# Designing a minibinder against a GCN5-related N-acetyltransferase

How can a small protein grip a surface that mixes positive charge, oily side chains and exposed backbone? This site on a GCN5-related N-acetyltransferase from Sandaracinus amylolyticus poses that problem, with arginines lying among aromatic rings, prolines and glycines.

Target sequence: MELNEPEGTLRLRGFSLEDHDAFHAIWGDPEVIWWGHDPDREASRARLERVIASRARRGQGIGFWAIVDESIDDPGTRIVGDVVLQPAPFARGDLEIGWHLRRGCWGRGYAVRSARLLVRHAFDRLRLARVVAAIVPTNERSIAVAQRLGMRIEGRVMHGGMQHDLWALHRDD

Starting binder, 69 residues: KKLTVEEIFEEMFKILFSNKLGDEEEEELYKKYFELYKEVEGLDDDDDEDDYDEFVDYADAFFTSLFNS

Modelled complex:
């Protein structure tokens, strides 16, 4: 299952084991995964295997998606990050949307552009009433993404031992 | 004091990522914490298969993507 940006260069697809180098470039980077990056390539491979298996088990495109910028010629850097649509432990009954961009890929709209594709999938194909995100109040980049998606704060949750704002986007908004 | 659902996932995360567990050990960990999850959620044993699948889905989500970058 793939999602394509109608008027742009982004394609979303599931990860495969062949994406290990690109996945580690995201999840092994302490500036990207500031709460606890993968310490080595083996840890990233284990995480990659888990996210592939979880997506396959859930079906319907619920899980991790590779963000592929088709305008980038170098296969080693074409995957610019991931976006995630998965069960929200902090808001059970909802799916959360999340994003992680490779270092050097910030500020190019990748998170907003790719998250919009997942929101359309969530609303049009999965018929969800809303999607949510938990964002720590000091995470200015992610707050900007949530705002540009049209999300609004609807509460607060404890998640991962830290207080987060609960952001939501409703299908009829 | 009772654990919250988040604290159940946090405890599981610490064990999974502080140790190298085999498949059988990991399965036993999930079963142990599923029983605690049922107590916290007020679930009975009638729908264990579906409730366990949901528990695993939330636990996996917690373990694989805690925050946004």
């Amino acid at each position: 299952m793939e999602l394509n940006e109608p008027e742009g260069t982004l394609r979303l697809r599931g990860f495969s084991l062949e994406d290990h180098d690109a996945f580690h470039a995201i999840w092994g980077d302490p500036e990207v995964i500031w709460w606890g990056h993968d310490p080595d390539r083996e840890a990233s491979r284990a995480r990659l295997e888990r996210v592939i298996a979880s997506r396959a088990r859930r079906g319907q495109g619920i899980g991790f998606w590779a963000i592929v910028d088709e305008s980038i010629d170098d296969p080693g850097t074409r995957i610019v990050g991931d976006v995630v649509l998965q069960p929200a432990p902090f808001a059970r009954g909802d799916l959360e949307i999340g994003w992680h961009l490779r270092r050097g890929c910030w500020g190019r709209g990748y998170a907003v552009r790719s998250a919009r594709l997942l929101v359309r999938h969530a609303f049009d194909r999965l018929r969800l009433a809303r999607v949510v995100a938990a964002i720590v109040p000091t995470n200015e980049r992610s707050i900007a993404v949530a705002q540009r998606l049209g999300m609004r704060i609807e509460g607060r949750v404890m998640h991962g031992g830290m207080q987060h704002d609960l952001w939501a986007l409703h299908r009829d908004d | 004091k009772k654990l919250t659902v988040e604290e159940i996932f946090e405890e599981m995360f610490k064990i999974l990522f502080s140790n190298k567990l085999g498949d059988e050990e990991e399965e036993e960990l999930y079963k142990k914490y599923f029983e605690l999850y049922k107590e916290v959620e007020g679930l009975d044993d009638d729908d264990d298969e579906d409730d366990y699948d949901e528990f695993v889905d939330y636990a996996d989500a917690f373990f694989t993507s805690l925050f946004n970058s």

All structures and binding effects here are computed, not measured. Each candidate carries replacements in the binder and is compared with the baseline, the best design so far.

## E to D at position 6

Problem: Is this candidate predicted to bind less well than the baseline?

Solution: No, better, and it becomes the baseline. In the binder's first helix, E6 hydrogen-bonds to target H159 and the G160 backbone. D6 rests against H159 and bonds to the backbones of both G160 and G161, suggesting that the shorter acid fits this loop better.

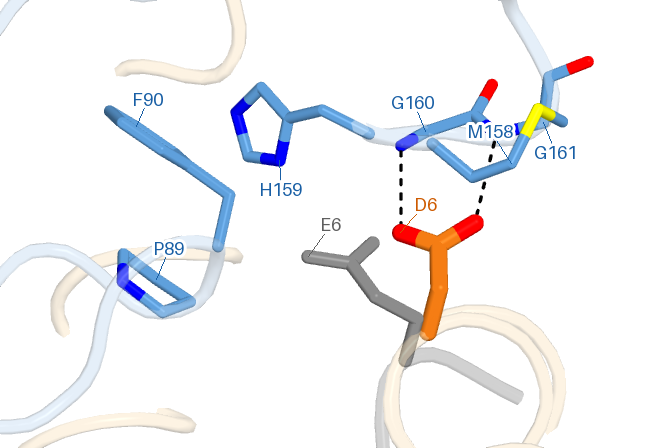
E to D at position 6 near target H159, G160 and G161, with the old side chain gray, the new one orange and target residues blue. Only one of the repeated predictions is pictured each time, with dashes for its possible hydrogen bonds; the text goes by what most predictions agree on, which may be fewer bonds.

## D to E at position 60

Problem: True or false: this replacement weakens predicted binding.

Solution: False; it barely shifts, and the baseline stays. In the binder's third helix, D60 hydrogen-bonds to target S54 and forms salt bridges with R57 and R58. The longer E60 pairs with target R50 instead, apparently an even trade.

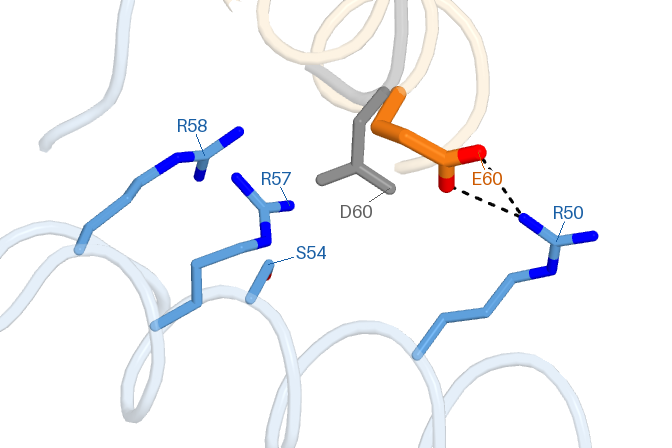
D to E at position 60, with target R50, S54, R57 and R58.

## N to S at position 68

Problem: Does this replacement undermine the baseline's modelled binding?

Solution: No, it keeps pace, but is not adopted. In the binder's tail, N68 contacts target W34, G98, W99 and N139. S68 keeps N139 and finds W35, H100 and S142, so the tail seems to have comparable alternatives.

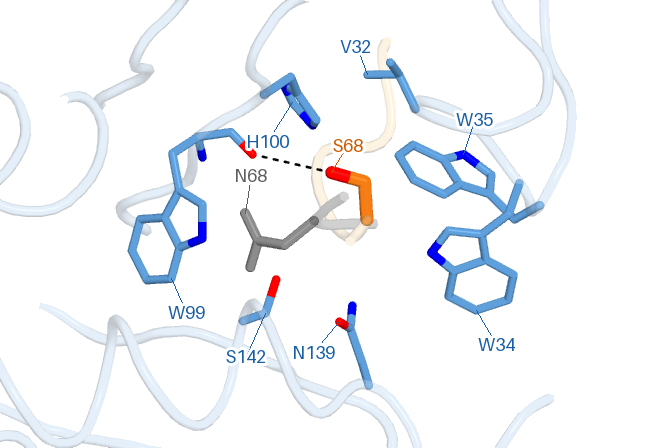
N to S at position 68 among target W35, H100, N139 and S142.

## E to M at position 10, Y to M at 58, A to S at 61

Problem: Assess whether this candidate is likely to gain or lose affinity.

Solution: It is predicted to gain, and becomes the baseline. Binder M10 lies against target G160 and G161, giving up a hydrogen bond. M58 keeps the tyrosine's packing against target A88, P89 and R92 but loses P87 and G93. The hydroxyl of S61 adds bonds to target R58 and the P87 backbone, which alanine's methyl cannot make. No replacement can be credited alone.

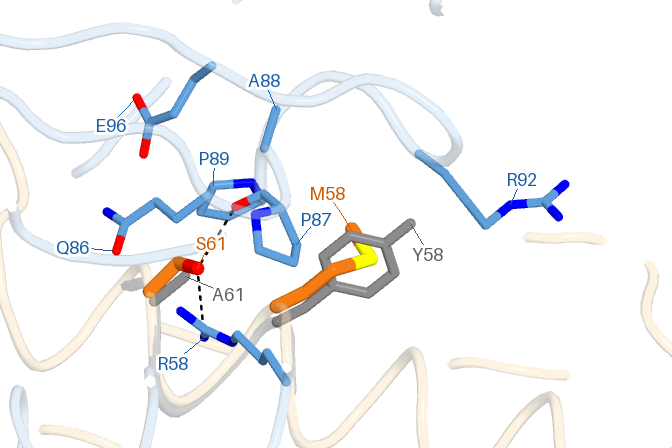
Y to M at position 58 and A to S at 61, near target R58, P87, P89 and R92.

## M to V at position 10, L to D at 43, L to H at 66, S to L at 69

Problem: Are these replacements likely to strengthen binding?

Solution: No, they are probably neutral, and the baseline stays. Binder V10 loses target G161, H66 touches H159 but not W35, and D43 has no steady partner. L69 gives up the serine's bonds to target W99 and L101. New salt bridges from binder D51 and E54 to target R92 may compensate.

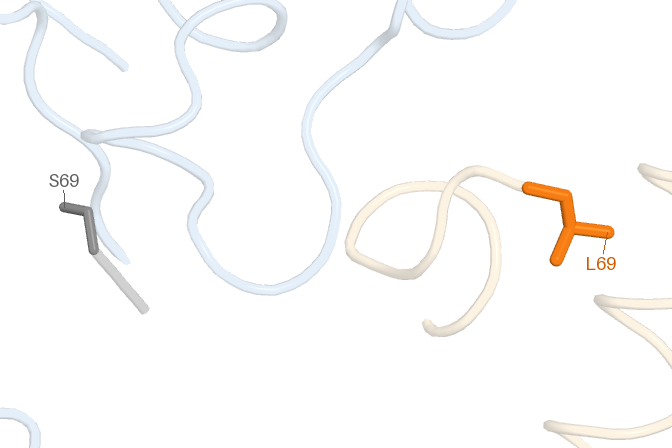
S to L at position 69, with the old binder overlaid on the new pose and no target residue near enough to draw.

## S to T at position 65, F to G at 67, N to S at 68, S to Q at 69

Problem: Is this candidate predicted to bind less well than the baseline?

Solution: No, better, and all these replacements carry forward. Binder T65 keeps target F64 and adds W27 and a backbone bond to W35. The tail loses its extensive contacts around target W34, W99 and H100: G67 and S68 only graze the surface, and Q69 rests on G36. These contacts do not readily explain the gain.

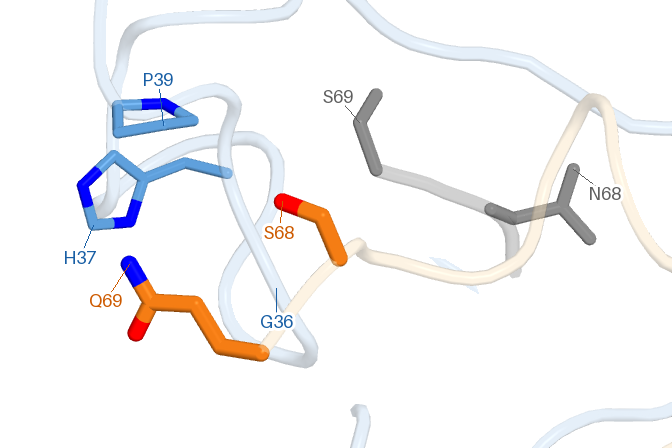
N to S at position 68 and S to Q at 69 near target G36, H37 and P39, with the old binder overlaid on the new pose.

## Y to F at position 52

Problem: True or false: this replacement weakens predicted binding.

Solution: False; it hardly changes, and the baseline stays. Neither ring at this third-helix position steadily touches the target, so the hydroxyl seems dispensable.

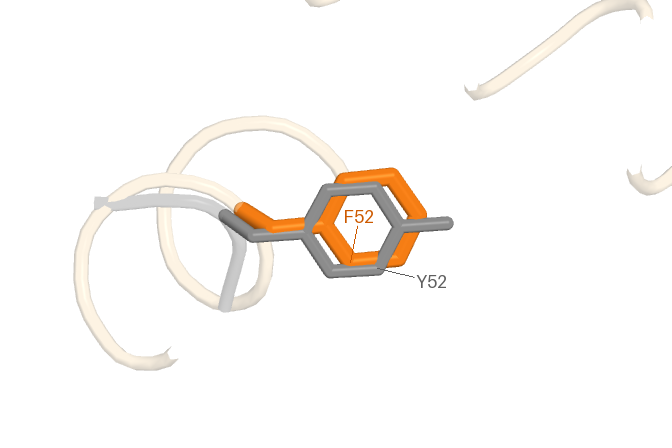
Y to F at position 52, with no target residue near enough to draw.

## V to I at position 5, D to E at 6, G to F at 67, Q to D at 69

Problem: Do these replacements undermine the baseline's modelled binding?

Solution: Yes, severely, and they are dropped. No reliable bound arrangement emerges. Lengthening binder D6 may disturb its bonds to target G160 and G161, and F67 may crowd the rearranged tail, but neither cause is isolated.

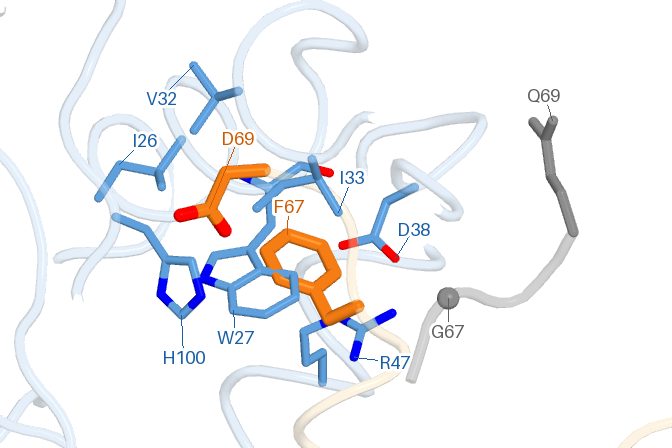
G to F at position 67 and Q to D at 69, overlaid on the earlier pose near target W27, D38 and R47.

## F to D at position 13, T to I at 64

Problem: Assess whether this candidate is likely to gain or lose affinity.

Solution: It is predicted to gain, and becomes the baseline. Binder I64 keeps the threonine's contacts with target R47, R50 and V51, and trades a hydrogen bond to Q86 for packing against F64. A nonpolar side chain plausibly suits this patch. Binder L66 also regains target W35 and H159. Position 13 has no steady partner either way, though an indirect effect remains possible.

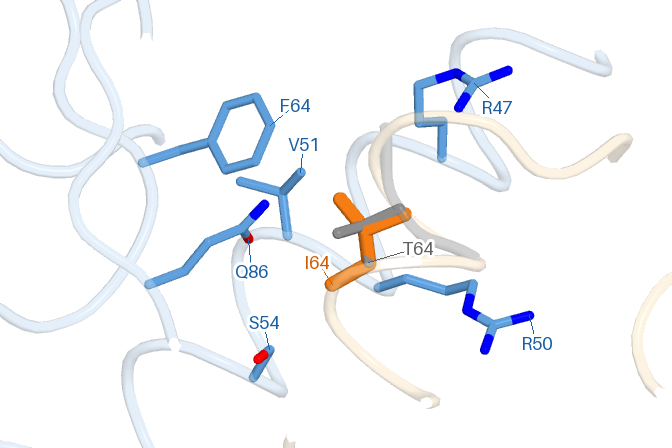
T to I at position 64, with target R50, V51, F64 and Q86.

## L to G at position 66

Problem: Is this replacement likely to strengthen binding?

Solution: No, it is predicted to weaken it greatly, and is dropped. Binder L66, at the end of the third helix, packs against target W35 and H159. Glycine makes a backbone bond to target W99 instead, and the binder shifts. Lost packing and a looser helix end are plausible causes.

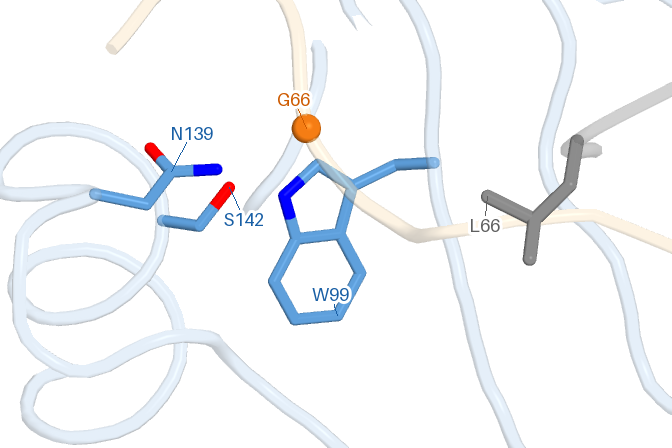
L to G at position 66 near target W99, N139 and S142, with the old binder overlaid on the new pose.

## D to H at position 6, E to K at 41, M to G at 58, F to L at 63

Problem: Is this candidate predicted to bind less well than the baseline?

Solution: Yes, far less well, so the baseline stays. Its placement on the target is uncertain. Binder K41 puts positive charge where glutamate pairs with target R92, G58 removes a side chain covering P89 and R92, and H6 replaces the loop-binding acid. Any could contribute; binder F63 has little contact to lose.

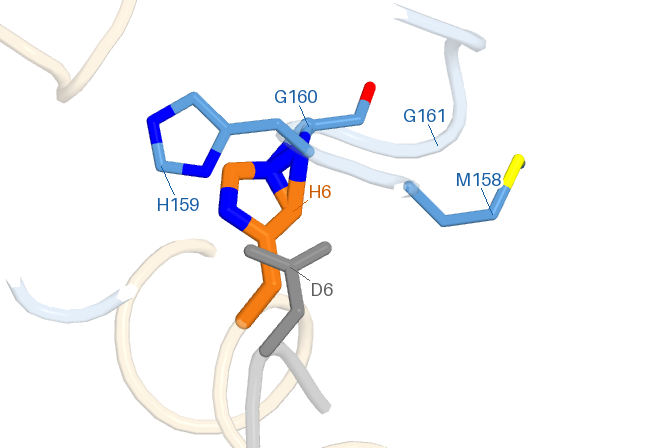
D to H at position 6 beside target M158, H159, G160 and G161.

## L to P at position 21

Problem: True or false: this replacement weakens predicted binding.

Solution: False; it stays about level, and the baseline holds. This binder loop position makes no steady target contact with either residue and seems to tolerate proline's rigidity.

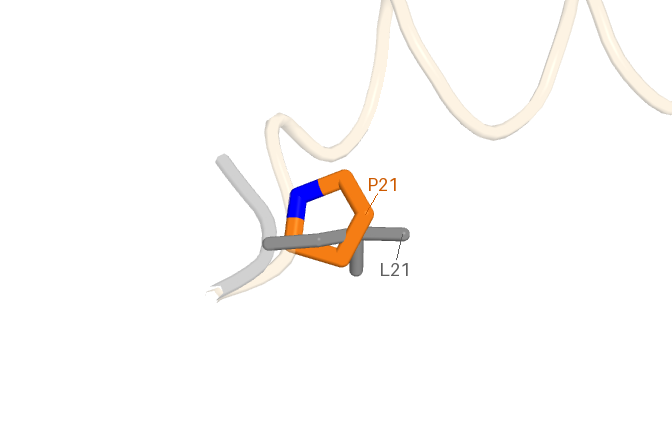
L to P at position 21, with no target residue near enough to draw.

## E to W at position 41, L to W at 43, M to V at 58, F to Y at 62

Problem: Do these replacements undermine the baseline's modelled binding?

Solution: Yes, and they are dropped. Both binder tryptophans lie against target R92, but the salt bridge from position 41 disappears. V58 reaches target P89 without R92, while Y62 keeps the phenylalanine's partners. Added bulk and a new bridge from binder E54 apparently cannot offset the losses.

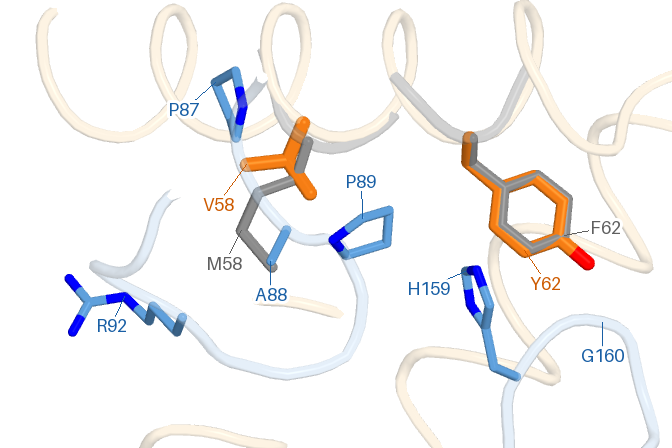
M to V at position 58 and F to Y at 62, with target P89, R92, H159 and G160.

## I to T at position 64, L to G at 66, Q to S at 69

Problem: Assess whether this candidate is likely to gain or lose affinity.

Solution: It is predicted to lose, so the baseline stays. Binder T64 keeps the isoleucine's partners and bonds to target Q86, while S69 trades A43 and R47 for W34. G66 only brushes target W35 and is the likeliest cause, given its effect alone.

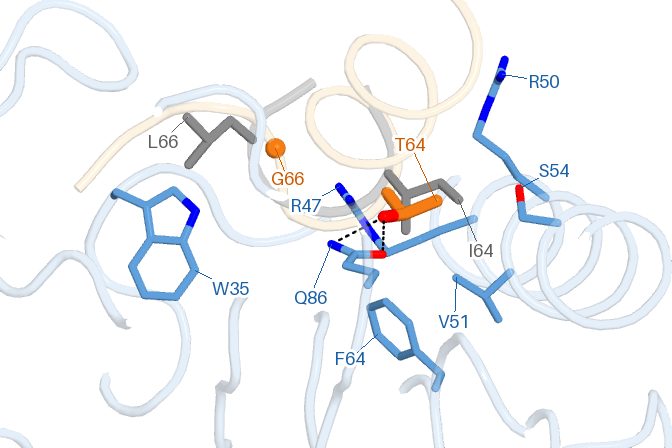
I to T at position 64 and L to G at 66, near target W35, V51, F64 and Q86.

## F to L at position 9, E to Q at 41, I to Q at 64, L to T at 66

Problem: Are these replacements likely to strengthen binding?

Solution: No, predicted binding falls sharply, and they are dropped. Binder L9 and Q41 barely reach target P89 and R92, respectively. Q64 swaps packing on target R50 for a bond to S54, and T66 bonds to H159 but loses W35. New polar contacts seem a poor exchange for the lost packing and charge.

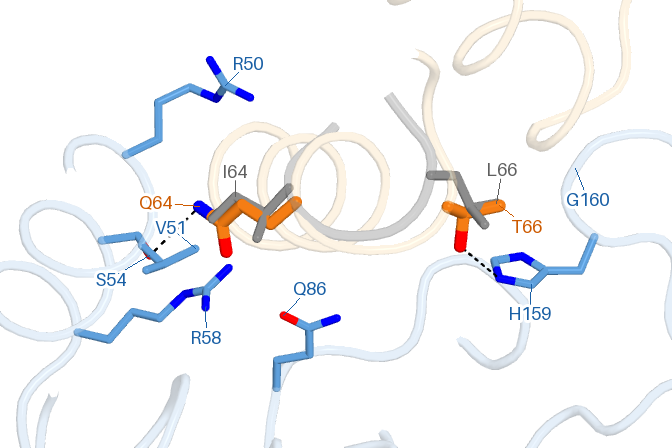
I to Q at position 64 and L to T at 66, with target V51, S54 and H159.

## D to E at position 6, S to G at 61, G to S at 67, Q to D at 69

Problem: Is this candidate predicted to bind less well than the baseline?

Solution: Yes, much less well, so the baseline stays. No dependable complex emerges. Binder E6 reverses an earlier gain, and G61 removes the hydroxyl that bonds to target R58 and P87. The tail replacements may also disturb contacts with target R47.

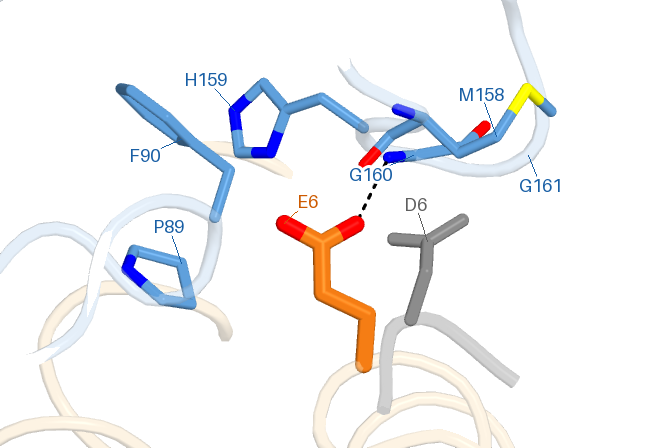
D to E at position 6 beside target H159, G160 and G161.

## Y to H at position 37, D to E at 60

Problem: True or false: these replacements weaken predicted binding.

Solution: True, greatly, and they are dropped. The binder has no convincing placement. Its Y37 only grazes target R92, whereas D60 now engages R50, S54, R57 and R58. Glutamate is neutral on an earlier baseline, so the cause may be H37, the changed surroundings or both.

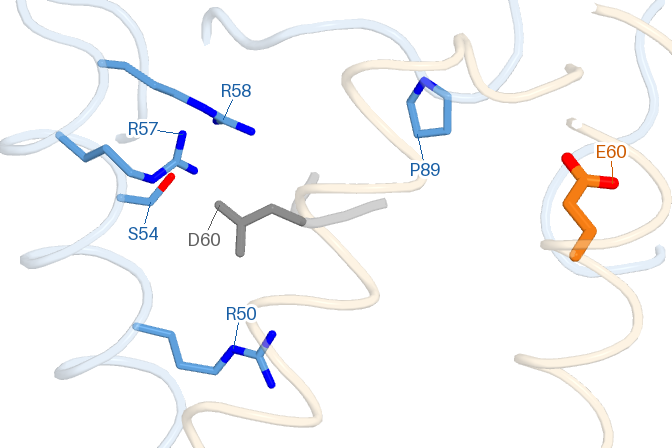
D to E at position 60, overlaid on the earlier pose near target R50, S54, R57 and R58.

## E to K at position 39, D to E at 60, F to L at 63

Problem: Do these replacements undermine the baseline's modelled binding?

Solution: Yes, severely, and the baseline stays. Again the bound arrangement is uncertain. Binder E39 and F63 have little or no target contact, which casts suspicion on E60. However, K39 also makes the binder less negative against an arginine-rich site, and L63 could alter its internal packing.

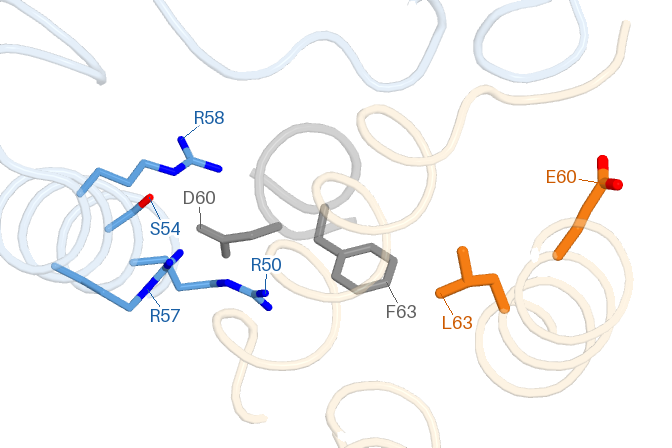
D to E at position 60 and F to L at 63, overlaid on the earlier pose near target R50, S54, R57 and R58.

## The resulting design

The best design combines binder D6, M10, D13, M58, S61, I64, T65, G67, S68 and Q69. It is predicted to bind far better than the start, with a confidently modelled interface.

Final sequence: KKLTVDEIFMEMDKILFSNKLGDEEEEELYKKYFELYKEVEGLDDDDDEDDYDEFVDMADSFFITLGSQ

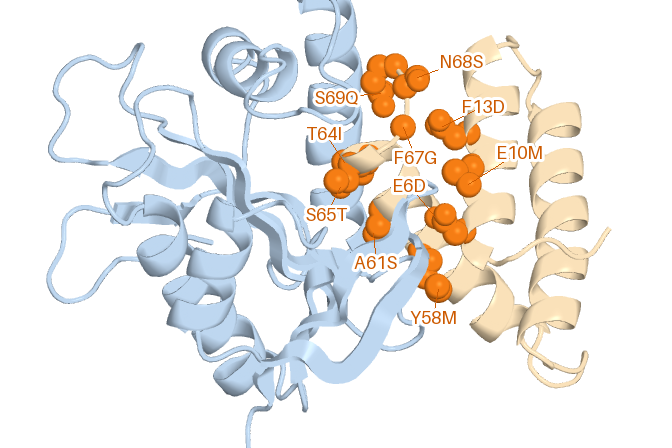
The final complex, with the target pale blue, the binder pale orange and side chains that differ from the start as orange spheres.

## What this target wants

The predictions favor acids facing the target's arginines: binder D57 and D60 at the R50, R57 and R58 cluster, and E41 at R92. They also favor the short acid D6 against the target's G160 and G161 backbone, and a small hydroxyl at binder position 61 beside target R58 and P87.

Nonpolar side chains supply the packing in the models. Binder F9, M58 and F62 surround target P89, M10 covers G160 and G161, I64 meets V51 and F64, and L66 spans W35 and H159. Positions 6 and 66 have the clearest support, because each is tested alone. Binder positions 21 and 52 tolerate the replacements tried, and extensive tail contacts appear unnecessary.

The predictions argue against glycine at binder position 66 and glutamate at 6. Less certainly, since the evidence comes from combined replacements, they discourage removing the negative charge at 41, shrinking 58 or lengthening the acid at 60 in this final interface.